Mutating a nanobody against the PH domain of opy1

The target was the PH domain of pleckstrin homology domain protein opy1 from Schizosaccharomyces pombe.

Target sequence: RVLKSGWLIKKGHATSTKKQLWAVLRRDQLSFYKDEKEYKTKFIFPTQDISAVAYYKEKSPKTFFLYLNEKIIRLIATSNEDAEEWVHVLRSTTG

Starting nanobody, numbered sequentially along the chain: DVQLQASGGGSVQAGGSLRLSCVASQNITDETLSGWYRQVPGSQRERVALIFNGRADYAGSVEGRFTISRDNAKNSIYLQMNNLKPEDSAVYYCRADLGRGYWGQGTQVTVSS

Predicted structure:
Amino acid sequence: RVLKSGWLIKKGHATSTKKQLWAVLRRDQLSFYKDEKEYKTKFIFPTQDISAVAYYKEKSPKTFFLYLNEKIIRLIATSNEDAEEWVHVLRSTTG
Amino acid sequence: DVQLQASGGGSVQAGGSLRLSCVASQNITDETLSGWYRQVPGSQRERVALIFNGRADYAGSVEGRFTISRDNAKNSIYLQMNNLKPEDSAVYYCRADLGRGYWGQGTQVTVSS
């Protein structure tokens, strides 16, 4: 069951690269695909591994962070509203 | 296609109350991310309240005065607005995620001194 889906940009820390991915949140996992056809999974994170979801500062209101066991994932939503909605849904699913 | 019909706006004096309603054309559930935003001409649309799985999140400027709620049997999302202030004057838009994000057409709230 899909709780929320949409395009997010995932930033890589090591190379500062950006990759636009189709994100799909289900109750048990957050999956990232190449596109909305969902044929190829690029990343999967169990929702139980997400310990916190945080906003970035006011000057980057589309940006939010997922705190996983050993790493932090930086995500950029398509709009301010979409970022706020992702954060609320993720916090409500993982908390 | 999905439609969200917002209503309940109007003119009130400061300190008054209004209740906004938003009726969805498709079924909503507790797992339907829903909310209210508002916009003053010339400004960006801002979040007022979101609700998902019975958990509500409010903008700081309205916390304690506004309450978002949902009635799934009526496919409706509500915003109870108490102790209204002139700075609450705006067009209020309901929002729901029914596969994608949809917006209502908005309802005007005007609070006079």

All structures and binding changes here were predicted by a computational model, and none was measured.

The first candidate combined p.Thr29Ile in CDR1 with p.Phe52Leu in CDR2. The binder's Thr29 only grazed target Arg1, while Phe52 rested against target Leu3, Val89 and Ser92. For this binder, the pair was predicted to hinder binding severely, and the starting design stayed. No reliable placement emerged. I suspected that leucine covered the hydrophobic patch less well than the ring, though the two mutations could not be separated.

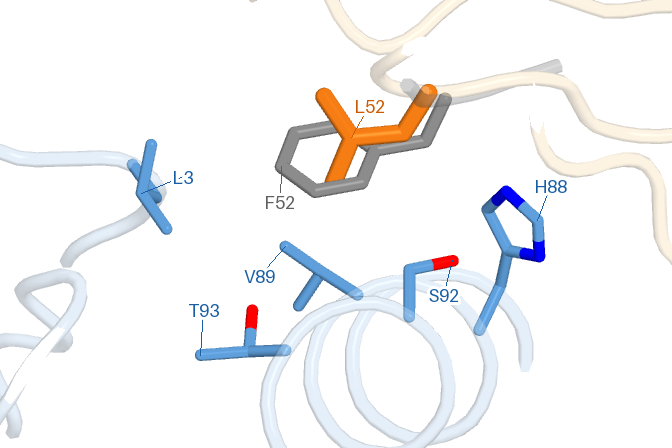
The p.Phe52Leu site, with the old side chain in gray, the new one in orange, and target Leu3, His88, Val89, Ser92 and Thr93 in blue. Here and below, any dashes link polar atoms that lie close in one sampled model; the description keeps to bonds found in a majority of the models.

Next came p.Arg95Pro in CDR3, where the arginine lay against target Glu85 and formed a salt bridge with it. With this mutation, predicted affinity fell steeply, and it was dropped. The complex could not be modelled with confidence. Proline removes the positive charge and constrains the backbone, and either could have been responsible.

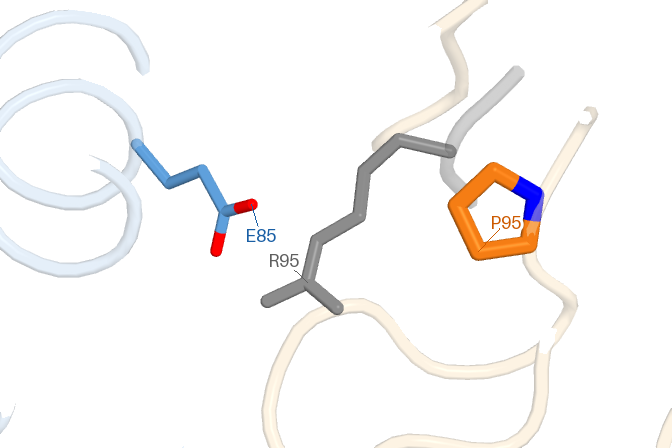
Binder mutation p.Arg95Pro beside target Glu85.

The third candidate carried p.Thr32Asn in CDR1 and p.Arg55Ile in CDR2. Thr32 had no persistent partner, whereas Arg55 made a backbone hydrogen bond to target His88 and touched target Ser92. This variant was predicted to bind the target better and became the best design so far. Ile55 kept both contacts and added packing against His88, Asn32 stayed uninvolved, and binder Arg45 gained a salt bridge to target Glu81. A compact hydrophobic side chain may have suited the histidine ring, but neither mutation was tested alone.

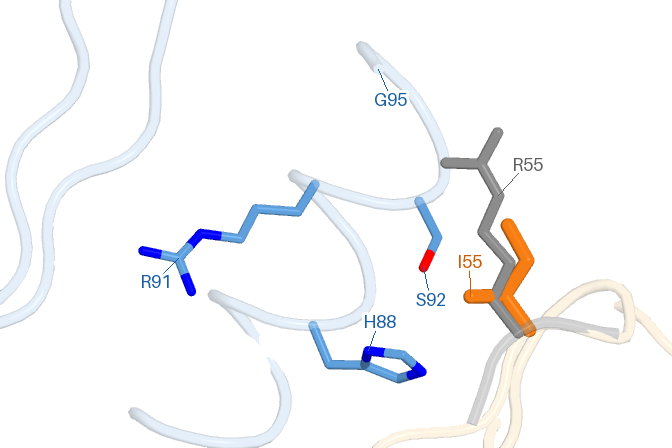
Binder mutation p.Arg55Ile with target His88, Arg91, Ser92 and Gly95.

On that background, p.Asp97Tyr replaced the CDR3 aspartate that formed a salt bridge with target Lys4. I'd have called it a loser for predicted binding, and Asp97 was kept. The tyrosine lay against target Leu3 and Lys4 and hydrogen-bonded to target Ser5, including its backbone. Those additions apparently did not repay the loss of the charge pair.

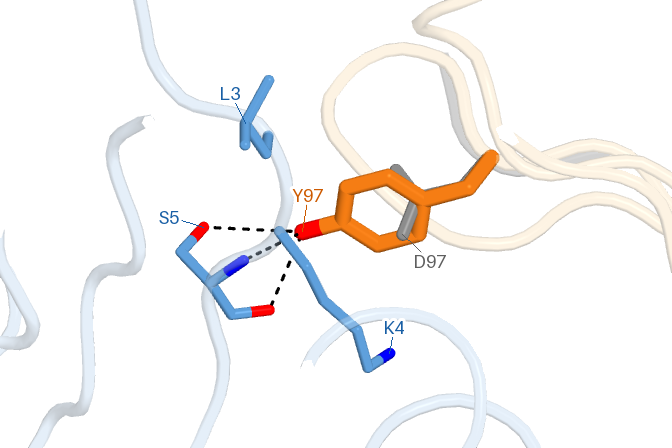
Binder mutation p.Asp97Tyr alongside target Leu3, Lys4 and Ser5.

Two CDR2 mutations followed, p.Leu50Ser and p.Ala56Gly. Leu50 sat against Glu85 and His88 on the target helix, and Ala56 just brushed that histidine. When both were applied, computed binding went down sharply, so neither was retained. The model found no convincing arrangement. Serine would give up hydrophobic bulk and glycine would loosen the backbone, both plausible costs.

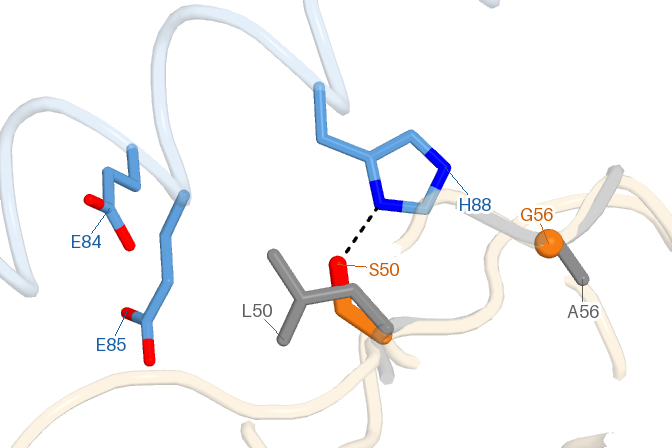
Binder mutations p.Leu50Ser and p.Ala56Gly near target Glu84, Glu85 and His88.

The sixth candidate paired p.Phe52Glu with p.Asp57Glu, changing the ring over target Leu3, Val89 and Ser92 and the CDR2 aspartate against target His88. In the model, these rendered the binder less sticky toward the target, and they were set aside. The nanobody docked differently, with Glu52 touching target Gly12 and hydrogen-bonding to target Thr15 and the His13 backbone. Glu57 only skimmed target Ala14 and Thr15. A carboxylate was probably unwelcome on the original hydrophobic patch, although Glu57 may have contributed.

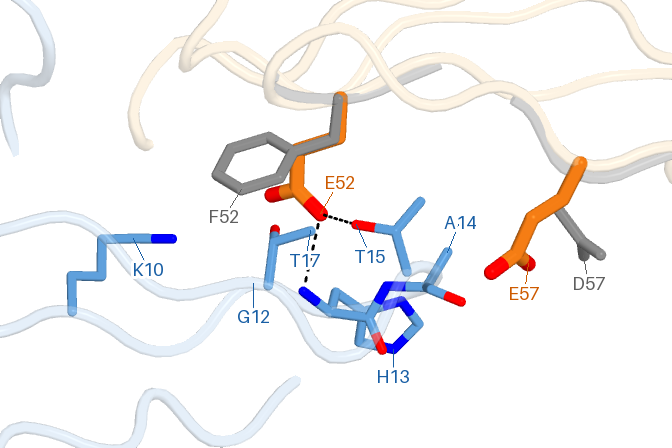
Mutations p.Phe52Glu and p.Asp57Glu near target Gly12, His13, Ala14 and Thr15, with the old binder laid onto the new pose.

The same ring over target Leu3, Val89 and Ser92 was then changed alone, by p.Phe52Val. The variant was predicted to bind worse, and Phe52 stayed. Valine touched target His88, Val89 and Ser92 but no longer reached Leu3. Binder Asn53 gained a hydrogen bond to Ser92, and binder Asp97 gained packing against target Lys4. However, binder Arg95 came close to that like-charged lysine, Ile55 left Ser92, and binder Arg45 and Trp103 lost contacts with target Glu81. The smaller side chain seemed unable to span the patch, unsettling the wider interface.

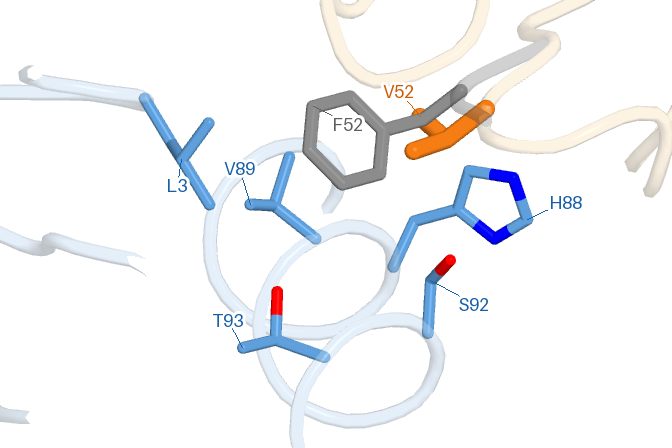
Binder mutation p.Phe52Val among target Leu3, His88, Val89, Ser92 and Thr93.

In CDR1, p.Glu31Trp replaced a glutamate that leaned on target Leu3 and formed a salt bridge with target Arg27. On the prediction, I counted it a heavy loser for binding, and it went no further. There was no trustworthy structure to inspect, but the indole may have been too bulky for this spot.

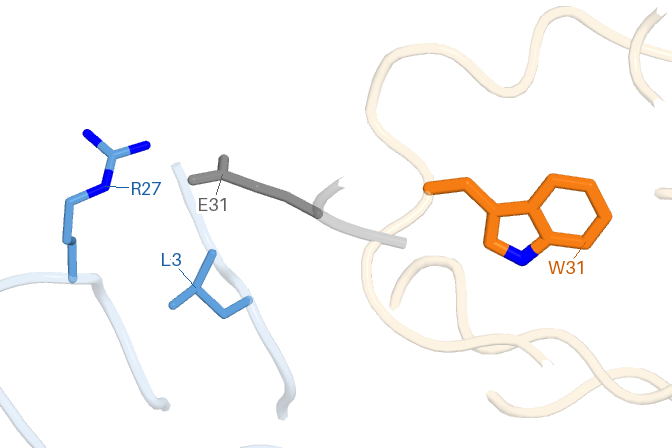
Mutation p.Glu31Trp near target Leu3 and Arg27, with the variant laid onto the earlier design's pose.

The ninth candidate brought p.Thr29Arg in CDR1 and p.Asn53Asp in CDR2, at positions that then had no consistent target contact. For this binder, the pair was predicted to help binding, giving a new best design so far. Asp53 formed a salt bridge with target Arg27, while binder Glu31 lost its own. Arg29 lay against target Arg1 despite their like charges, and binder Arg47 was no longer close to the positive target Lys57. The new bridge and that relieved repulsion were plausible reasons, though neither mutation could be credited alone.

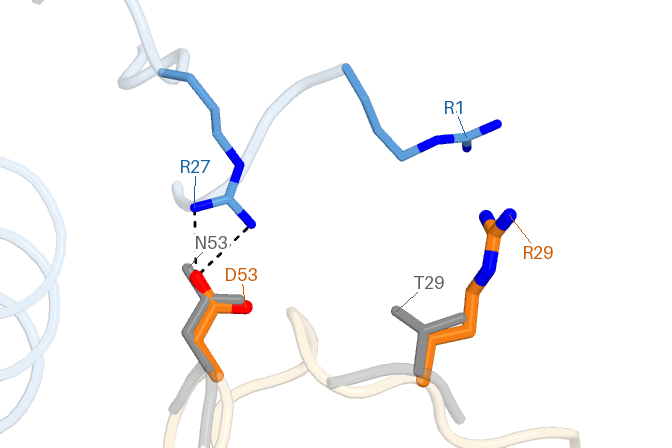
Binder mutations p.Thr29Arg and p.Asn53Asp with target Arg1 and Arg27.

Then came p.Phe52His with p.Asp57Ser, again altering the ring on target Leu3, Val89 and Ser92 and the aspartate on target His88. With these, modelled affinity fell a long way, and both were discarded. His52 touched Val89 and hydrogen-bonded to Ser92 but missed Leu3. Ser57 hydrogen-bonded to His88, which gained packing from binder Leu33 and lost it from binder Ile55. The new hydrogen bonds seemed a poor exchange for hydrophobic coverage and a negative charge.

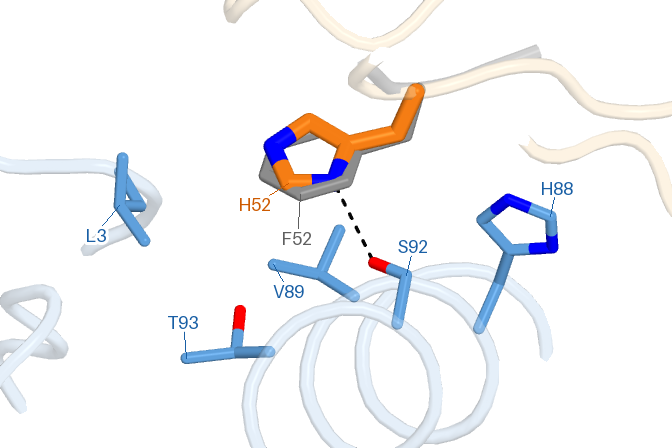
Binder mutation p.Phe52His facing target Leu3, His88, Val89, Ser92 and Thr93.

The next candidate joined p.Ala56Pro to p.Arg95Gly. Ala56 made glancing contact with target His88, and Arg95 held its salt bridge to target Glu85. The variant was predicted to bind far worse and was not kept. Its position on the target was uncertain. Both replacements of Arg95 had now fared badly, suggesting that the bridge mattered, though proline at 56 could also have distorted CDR2.

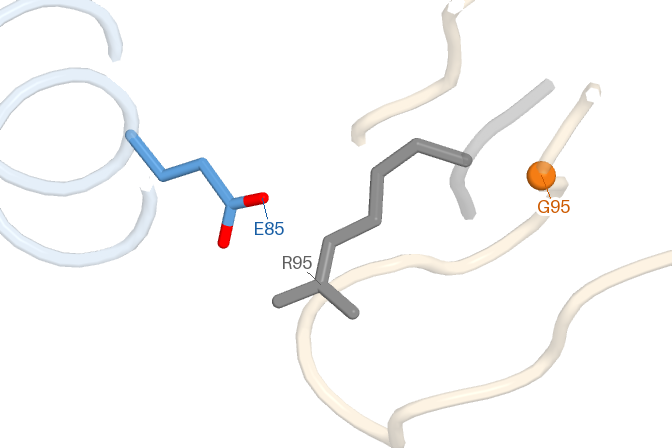
Binder mutation p.Arg95Gly opposite target Glu85.

The twelfth candidate carried p.Leu50Ile and p.Asp97Ala, changing the leucine against target Glu85 and His88 and the aspartate paired with target Lys4. I judged it a big loser for predicted binding, and the best design so far stood. Ile50 touched only His88, Ala97 had no lasting contact, and binder Arg47 again approached the like-charged target Lys57. Lost packing and poorer electrostatics may both have counted.

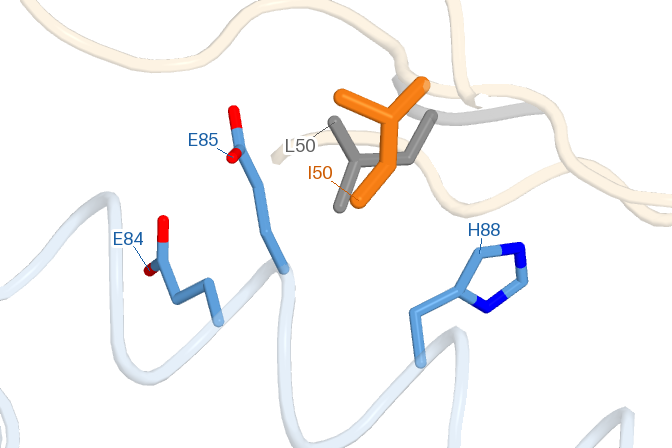
Binder mutation p.Leu50Ile with target Glu84, Glu85 and His88.

Back in CDR2, p.Ile51Val and p.Ala56Leu altered two residues that only just reached target His88. Once they were applied, expected binding went down drastically, and both were dropped. No dependable complex was obtained, and such faint original contacts did not explain the result. A change in the loop's shape was one possibility.

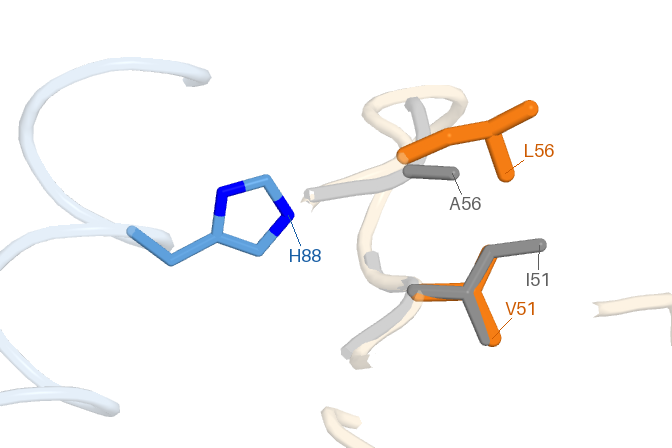
Mutations p.Ile51Val and p.Ala56Leu near target His88, with the variant overlaid on the earlier design's pose.

Another candidate combined p.Ala56Gln and p.Asp57Gln, where the alanine grazed target His88 and the aspartate rested against it. In the calculation, they rendered the binder far less sticky, so neither was carried forward. The model could not settle on a binding mode. Longer side chains may have crowded the histidine, or the lost charge may have mattered.

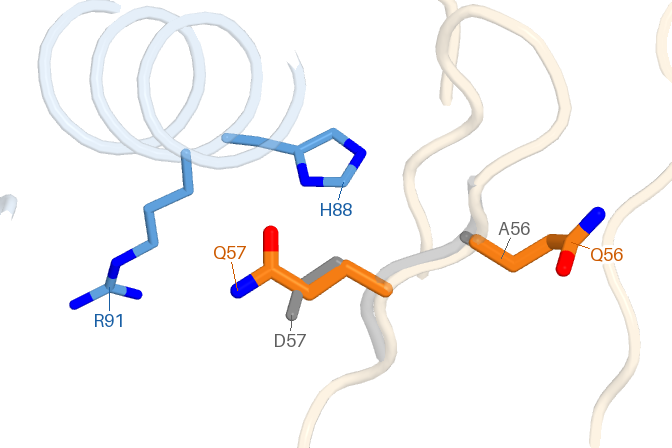
Mutations p.Asp57Gln and p.Ala56Gln near target His88 and Arg91, with the variant placed on the earlier design's pose.

The aspartate against target His88 was next changed alone, by p.Asp57Asn. For this binder, the mutation was predicted to hinder binding greatly, and Asp57 remained. The nanobody shifted, bringing Asn57 against target Trp7. Binder Arg95 lost its packing against target Glu85, and binder Arg29 moved away from target Arg1. Since asparagine is nearly the same size as aspartate, I inferred that the carboxylate mattered, even though it had shown no salt bridge.

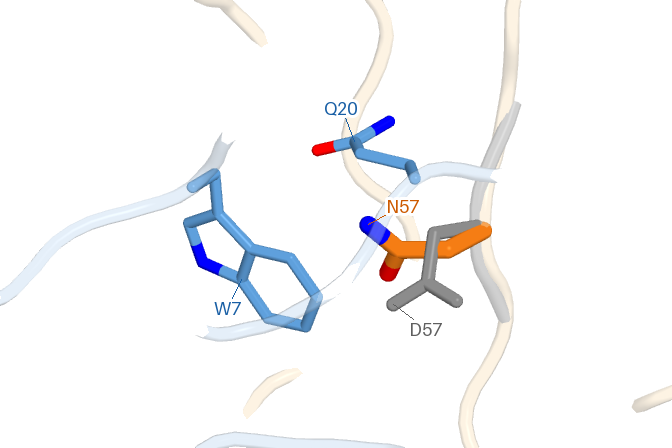
Mutation p.Asp57Asn near target Trp7 and Gln20, with the old binder laid onto the new pose.

The sixteenth candidate, p.Glu31Asp, shortened a side chain that by then lay against target Arg1 and Leu3. With this mutation, predicted affinity rose, making it the best design so far. Asp31 kept both contacts and added a salt bridge to Arg1. The shorter side chain probably fitted better here, with its charge well placed for the arginine.

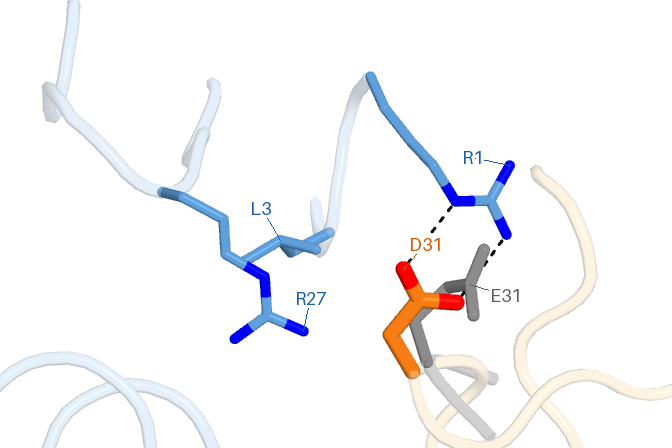
Binder mutation p.Glu31Asp with target Arg1, Leu3 and Arg27.

That design then received p.Asp31Asn and p.Leu33Val in CDR1. Asp31 had the contacts with target Arg1 and Leu3 just described, and Leu33 sat against target Glu85 and Val89. The variant was predicted to bind better and took over as the best design so far. Asn31 touched only Leu3, while Val33 kept both of its partners. Binder Tyr37 gained a hydrogen bond to the backbone of target Glu81, and binder Leu50 and Arg95 gained packing against target Glu84 and Glu81 respectively, although Ile55 left target Ser92. The smaller valine may have let the helix settle closer, offsetting the lost bridge, but its effect was not isolated.

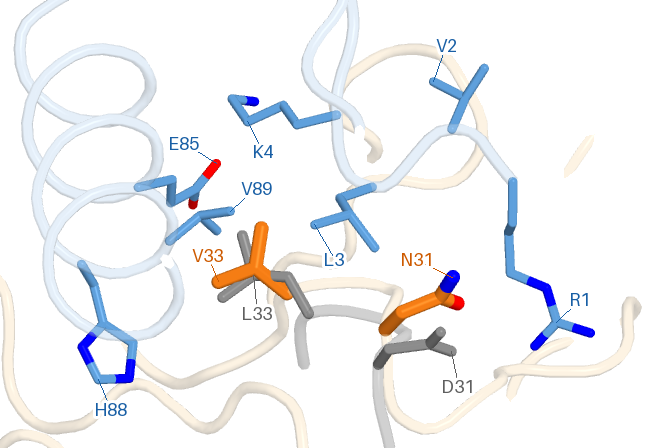
Binder mutations p.Leu33Val and p.Asp31Asn with target residues including Arg1, Leu3, Glu85 and Val89.

Next, p.Asn31Glu returned glutamate to the position where asparagine touched target Leu3. I rated it a loser by a wide margin for predicted binding, and Asn31 was kept. The binder could not be placed reliably, so contacts offered no explanation. Earlier designs had accommodated glutamate, which suggested that its length became a problem alongside Val33.

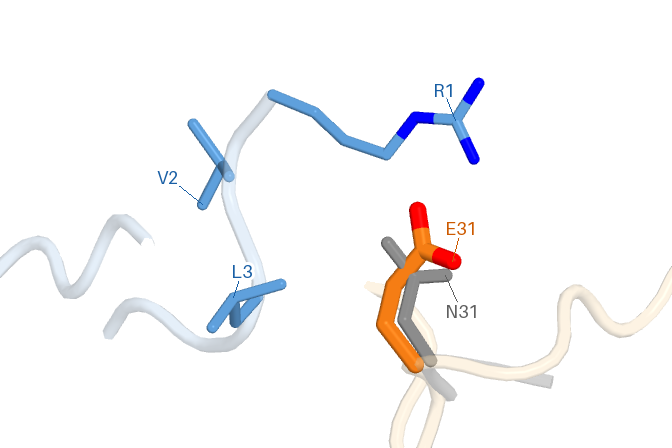
Mutation p.Asn31Glu near target Arg1, Val2 and Leu3, with the variant laid onto the earlier design's pose.

The best design overall was the seventeenth candidate, which differed from the start by p.Thr29Arg, p.Glu31Asn, p.Thr32Asn, p.Leu33Val, p.Asn53Asp and p.Arg55Ile. It was predicted to bind far better than the starting nanobody, through a confidently modelled interface.

Final sequence: DVQLQASGGGSVQAGGSLRLSCVASQNIRDNNVSGWYRQVPGSQRERVALIFDGIADYAGSVEGRFTISRDNAKNSIYLQMNNLKPEDSAVYYCRADLGRGYWGQGTQVTVSS

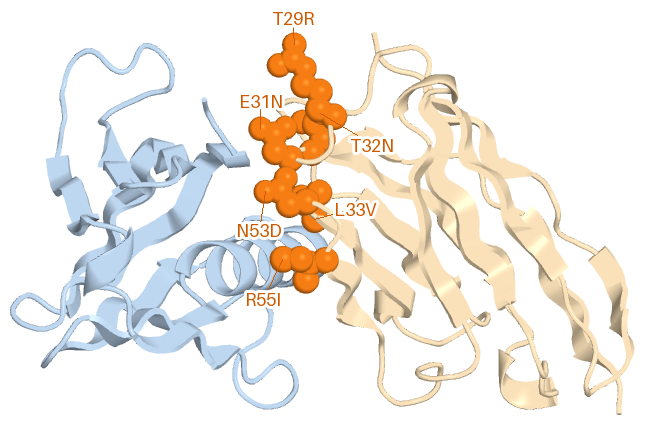
The whole final complex, with the target in pale blue, the binder in pale orange and the side chains that differ from the start as orange spheres.

The predictions favored a binder that covered the target helix from Glu81 to Ser92, together with nearby Leu3, using a hydrophobic center ringed by complementary charges. In that center, the binder's aromatic Phe52 spanned target Leu3, Val89 and Ser92, while its aliphatic Val33, Leu50 and Ile55 lined the helix. Around it, binder Arg95 and Arg47 paired with target Glu85 and Glu84, binder Asp97 and Asp53 paired with target Lys4 and Arg27, and binder Asp57 sat against target His88. The framework's Tyr37 and Trp103 also met target Glu81, although they, like Arg47, were never varied. Binder position 31 did best with a short polar side chain.

The predictions disfavored shrinking binder Phe52, neutralizing Asp57, or giving up the salt bridges of Arg95 and Asp97. Polar residues at 52 and replacements of Leu50 or Ala56 also fared poorly, though these were tried only in pairs. What the modelled target rewarded was modest adjustment around an intact core, and new hydrogen bonds did not rescue candidates that had sacrificed the central ring or a CDR3 charge pair.